The target was the ATP-dependent Clp protease adaptor ClpS from Bacteroidota.

Target sequence: MDSNYTSRPQKISSEDTDNQRQASLVLHNDDTNTFDYVMETLVEVCNHSLTQAEQCATITHYKGKCEVRSGPYYEMKELRYQLISRGLKASVDH

Starting antibody Fv, with heavy (HC) and light (LC) chains each numbered sequentially: VH: EVQLVQSGGGLVQPGRSLRLSCTASGFPFRIQQMSWVRQAPGKGLEWVGFINNKQEGGTTEYAASVKGRFTISRDDSKSIAYLQMNSLKTEDTAVYYCTRGKSMLRYWGQGTLVTVSS VL: DVVMTQSPLSLPVTPGEPASISCRSSQSLLLGLFRNALDWYLQKPGQSPQLLIYLASNRASGVPDRFSGSGSGTDFTLKISRVEAEDVGVYYCMQSLETSPPTFGPGTKVDIK

All structures and binding effects described here were computed, and none was measured.

## Mutant 1: LC 58, 96 and 98

The first mutant combined LC N58->E, S96->Y and E98->N. N58 had hydrogen-bonded to target D36, S96 had grazed target L50, and E98 had hydrogen-bonded to target S49 and T51. The combination was predicted to be strongly deleterious, and the starting design remained the current lead. No reliable pose emerged. A glutamate beside D36 may have been repelled, but the substitutions could not be judged separately.

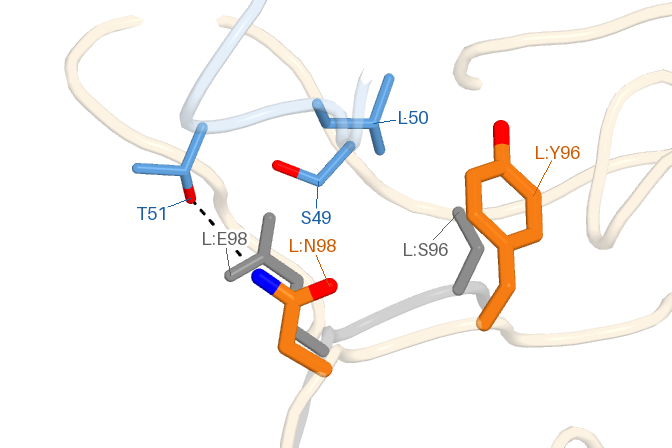
LC E98->N and S96->Y near target S49, L50 and T51, with old side chains gray, new ones orange and target residues blue. Each close-up shows one of several predicted models, with close polar atoms joined by dashes; the text goes by what most predictions agree on, which may be fewer bonds.

## Mutant 2: LC 55

LC L55->N replaced a leucine that lay against target D36 and M39. It was far inferior by the score and was dropped. The complex could not be modelled with confidence, which suggested that the packing against M39 needed a nonpolar side chain.

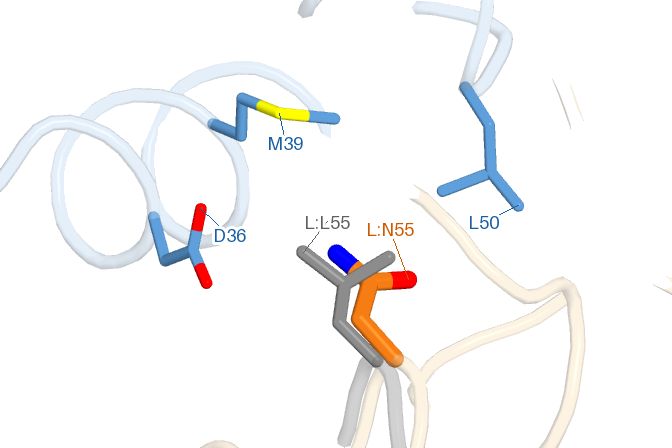
LC L55->N, laid onto the earlier pose, with target D36, M39 and L50.

## Mutant 3: HC 31 and 104, LC 35

HC I31->G and M104->Q were made with LC R35->E. I31 had packed against target C46, R69 and L79, and M104 against target E40, V43 and L50. R35 had rested on target F35 and M39 while forming salt bridges with D36 and E54. The set was computed to be highly unfavorable and was rejected. Its pose was uncertain, and either the loss of hydrophobic bulk or the charge reversal between acidic residues could have been responsible.

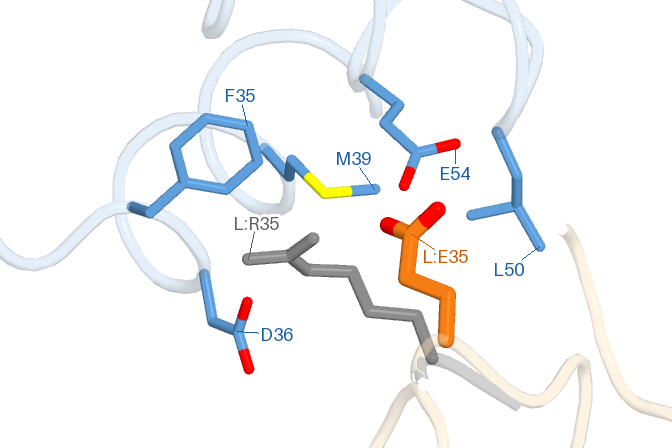
LC R35->E, laid onto the earlier pose, with target F35, D36, M39 and E54.

## Mutant 4: HC 28 and 103, LC 55

Next came HC P28->A and S103->G with LC L55->Y. P28 had contacted target E78 and L79, S103 had brushed target V43 and L50, and L55 had lain on target D36 and M39. This mutant scored far below the current lead and was discarded. No dependable binding mode was found. Tyrosine may have been too bulky, or the HC loops too flexible.

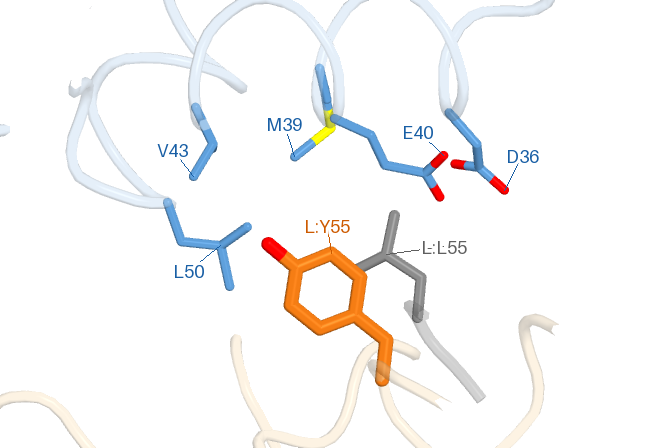
LC L55->Y beside target D36, M39 and E40.

## Mutant 5: HC 26 and 103, LC 35

HC G26->Y and S103->R accompanied LC R35->K. G26 had only skimmed target Q82 and S103 target V43 and L50, whereas R35 had bridged target D36 and E54. Together they were predicted to be severely deleterious, and none was kept. The model settled on no convincing pose. Lysine preserves the charge without arginine's broad hydrogen-bonding group, though the larger HC side chains could equally have interfered.

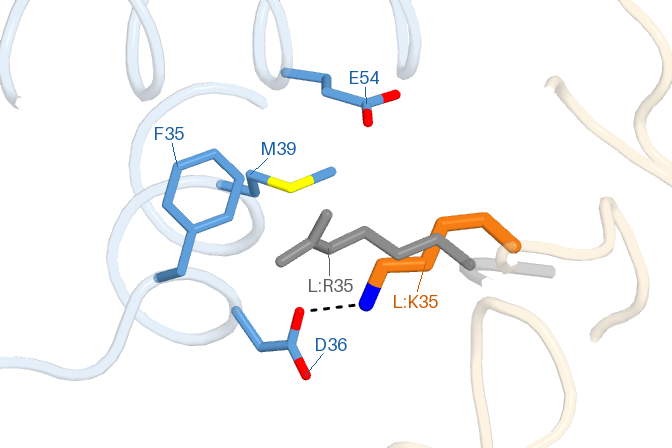
LC R35->K among target F35, D36, M39 and E54.

## Mutant 6: LC 58

LC N58->R exchanged the amide that hydrogen-bonded to target D36 for a long, basic side chain. It was inferior by the score and was not retained. Arginine still touched D36 but formed neither a hydrogen bond nor a salt bridge. HC Y107 also lost its hydrogen bond to target E44, while HC Q55 gained one to target R69. Fit to D36 apparently mattered more than opposite charge.

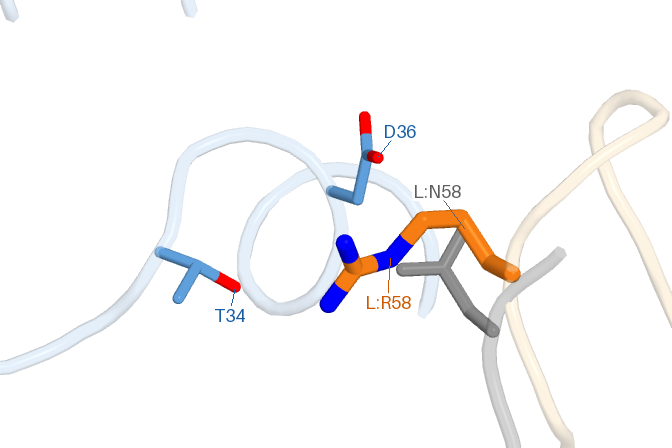
LC N58->R near target T34 and D36.

## Mutant 7: HC 30

HC R30->Y removed a salt bridge with target E75. The effect was predicted to be neutral, so arginine stayed. Tyrosine packed against E75 and E78 and hydrogen-bonded to E78, while HC M104 lost touch with target L50. The new contacts probably offset the old.

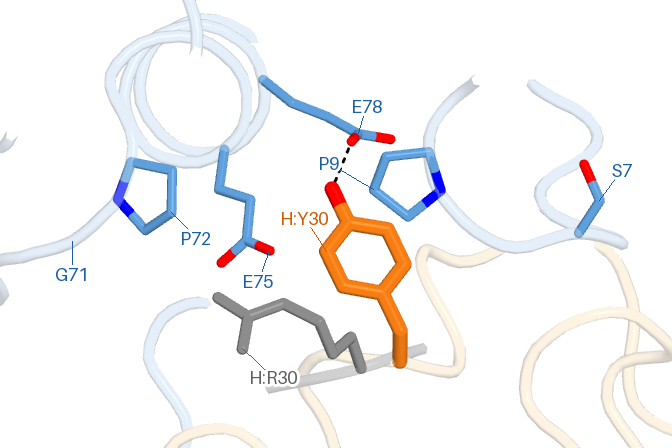
HC R30->Y with target P72, E75 and E78.

## Mutant 8: HC 55

HC Q55->E put a charge on a residue that had scarcely reached target R69 and S70. Computed to be favorable, this mutant became the current lead. E55 formed a salt bridge with R69, and neighboring HC E56 gave up its own. Position 55 may simply have offered the better approach to that arginine.

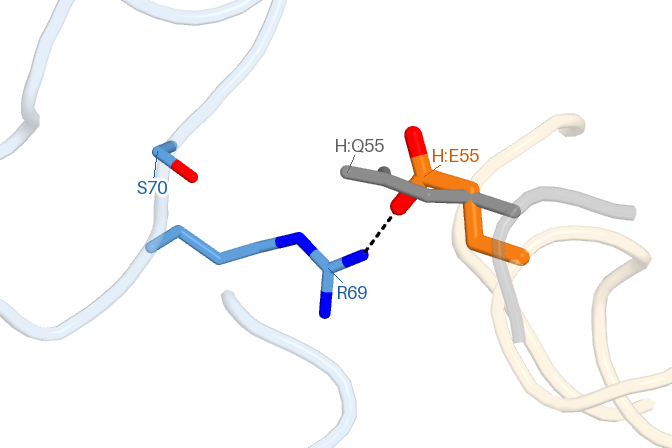
HC Q55->E beside target R69 and S70.

## Mutant 9: LC 35

LC R35->Y was tested alone, replacing the arginine that paired with target D36 and E54. It was predicted to be strongly deleterious and was set aside. Tyrosine packed against target F35, D36, M39 and E54, and HC R106 gained a salt bridge with target E44, but the salt bridges at LC 35 were gone. Packing evidently could not replace arginine's charged interactions.

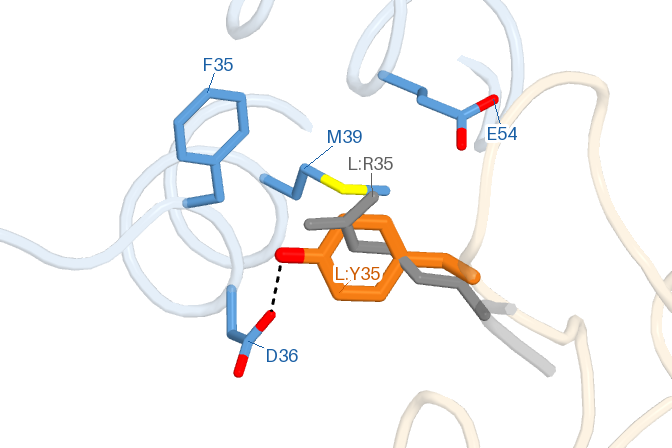
LC R35->Y among target F35, D36, M39 and E54.

## Mutant 10: LC 31

LC L31->F enlarged a side chain that had rested on target L50. The mutant was superior by the score and took over as the current lead. Phenylalanine reached target M39 as well as L50, and HC R106 again picked up the salt bridge with target E44. Fuller coverage of this hydrophobic patch was a plausible reason.

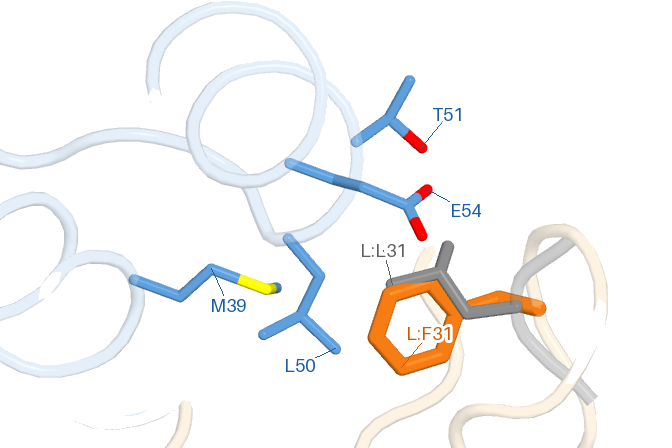
LC L31->F with target M39, L50 and E54.

## Mutant 11: HC 28, 33 and 56

HC P28->L, Q33->A and E56->K were introduced together. P28 had packed against target E78 and L79, the Q33 backbone had hydrogen-bonded to target N47, and E56 no longer had a stable partner. The trio was predicted to be beneficial, and all three were carried forward.

L28 packed against target E75 and L79, while A33 only grazed N47. K56 hydrogen-bonded to the N47 backbone, and HC N52 also gained a hydrogen bond to N47. Hydrogen bonds from HC G26 to target Q82 and HC Y107 to target R86 were lost. Leucine packing, the rearrangement around N47 or a more positive charge facing an acidic target could each have helped, but none was isolated.

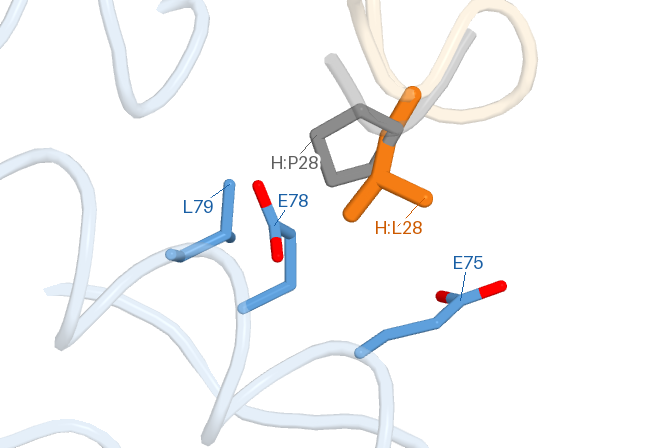
HC P28->L near target E75, E78 and L79.

## Mutant 12: HC 103 and 104, LC 98

HC S103->G and M104->R were paired with LC E98->T. S103 had lightly touched target V43 and L50, M104 had packed against target E40 and V43, and E98 had hydrogen-bonded along target S49, L50 and T51. The result was computed to be highly unfavorable, leaving the current lead unchanged.

R104 gained a salt bridge with E40 and touched L50 but left V43. G103 made no lasting contact, and T98 made none of the hydrogen bonds. HC N52, LC Y54 and LC L55 also lost contacts with target N47, D36 and M39, respectively. The new ion pair seemingly could not compensate for such widespread losses.

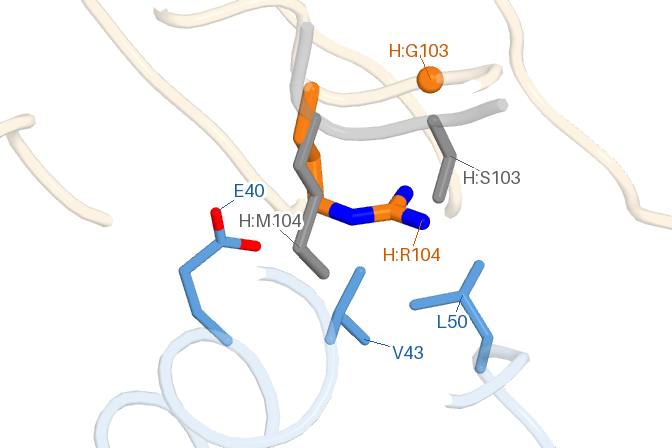
HC M104->R and S103->G with target E40, V43 and L50.

## Mutant 13: LC 31

LC F31->M replaced the ring that now lay against target M39, L50 and E54. The score was essentially unchanged, and phenylalanine was kept. Methionine contacted only L50, while HC M104 regained contact with that residue. The ring thus appeared dispensable, perhaps because the methionines together covered the patch adequately.

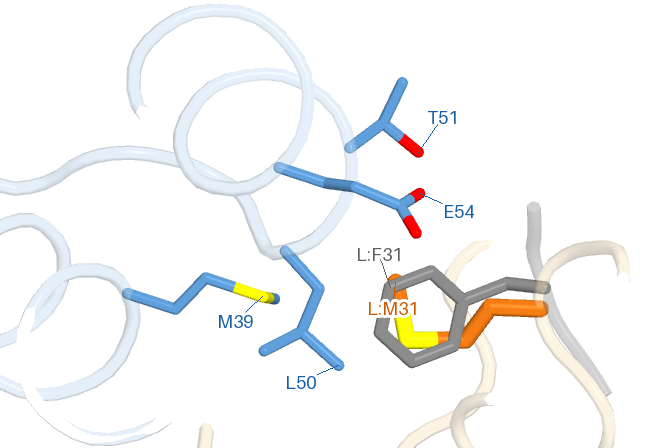
LC F31->M with target M39, L50 and E54.

## Mutant 14: LC 98

LC E98->N, now on its own, shortened the side chain that hydrogen-bonded along target S49 to T51. It was predicted to be neutral, and glutamate remained. Asparagine kept only a hydrogen bond to T51, so the charge and wider network seemed unnecessary. This pointed to the other substitutions as the likelier problem in mutant 1, although the background differed.

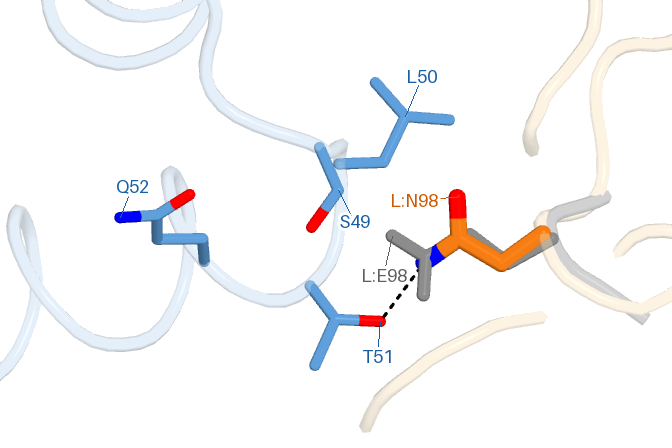
LC E98->N beside target S49, L50 and T51.

## Mutant 15: HC 55, LC 31 and 32

HC E55->W was combined with LC F31->L and G32->N. E55 had paired with target R69, F31 had covered target M39, L50 and E54, and G32 had just brushed E54. The mutant was far inferior by the score and was rejected.

W55 hardly touched R69, and L31 contacted only L50. N32 packed against E54 and made a backbone hydrogen bond to it, but LC R35 lost its salt bridge to E54 and LC E98 its packing on target T51. Undoing two earlier gains and disturbing R35 probably contributed, in unknown proportions.

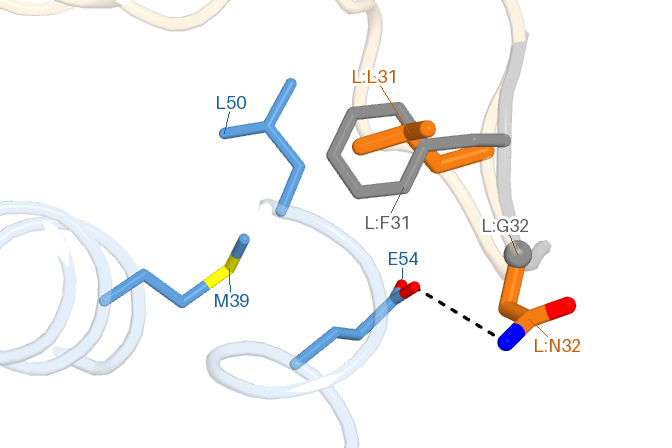
LC F31->L and G32->N near target M39, L50 and E54.

## The final design

The best design was mutant 11, carrying HC P28->L, Q33->A, Q55->E and E56->K with LC L31->F. It was far superior to the start by the score, and its interface was modelled with confidence.

Final sequence: VH: EVQLVQSGGGLVQPGRSLRLSCTASGFLFRIQAMSWVRQAPGKGLEWVGFINNKEKGGTTEYAASVKGRFTISRDDSKSIAYLQMNSLKTEDTAVYYCTRGKSMLRYWGQGTLVTVSS VL: DVVMTQSPLSLPVTPGEPASISCRSSQSLLFGLFRNALDWYLQKPGQSPQLLIYLASNRASGVPDRFSGSGSGTDFTLKISRVEAEDVGVYYCMQSLETSPPTFGPGTKVDIK

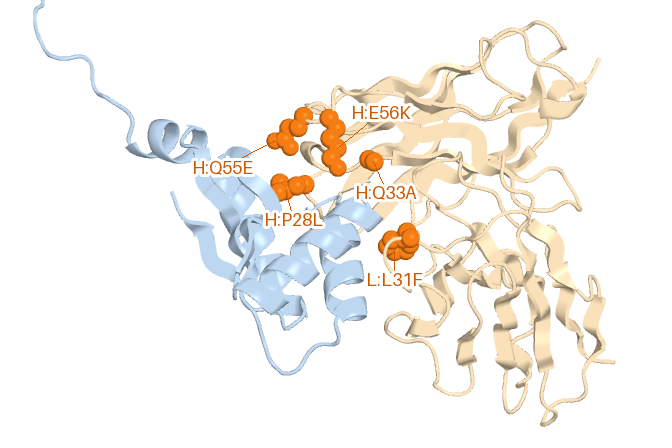
The final complex, with the target pale blue, the binder pale orange and side chains that differ from the start as orange spheres.

The predictions favored a binder that met the target's acidic helical surface with well-placed charges and covered the hydrophobic residues between them. Around target D36, M39 and E54, they favored arginine at LC 35, leucine at LC 55 and asparagine at LC 58. Target L50 was best served by phenylalanine or methionine at LC 31, and target R69 by glutamate at HC 55. LC 98 accepted glutamate or asparagine as a partner for target T51, and HC 30 accepted arginine or tyrosine against target E75.

HC R100, R106 and Y107 engaged target E44, with R106 also bridging E40, but these were never varied. Hydrophobic residues at HC 28, 31 and 104 covered target L79 and V43, and HC N52 and K56 hydrogen-bonded to target N47, though none was tested alone.

The predictions argued against giving up the salt bridges at LC 35, placing a small polar residue at LC 55, or assuming that an added arginine would help merely because the target was acidic.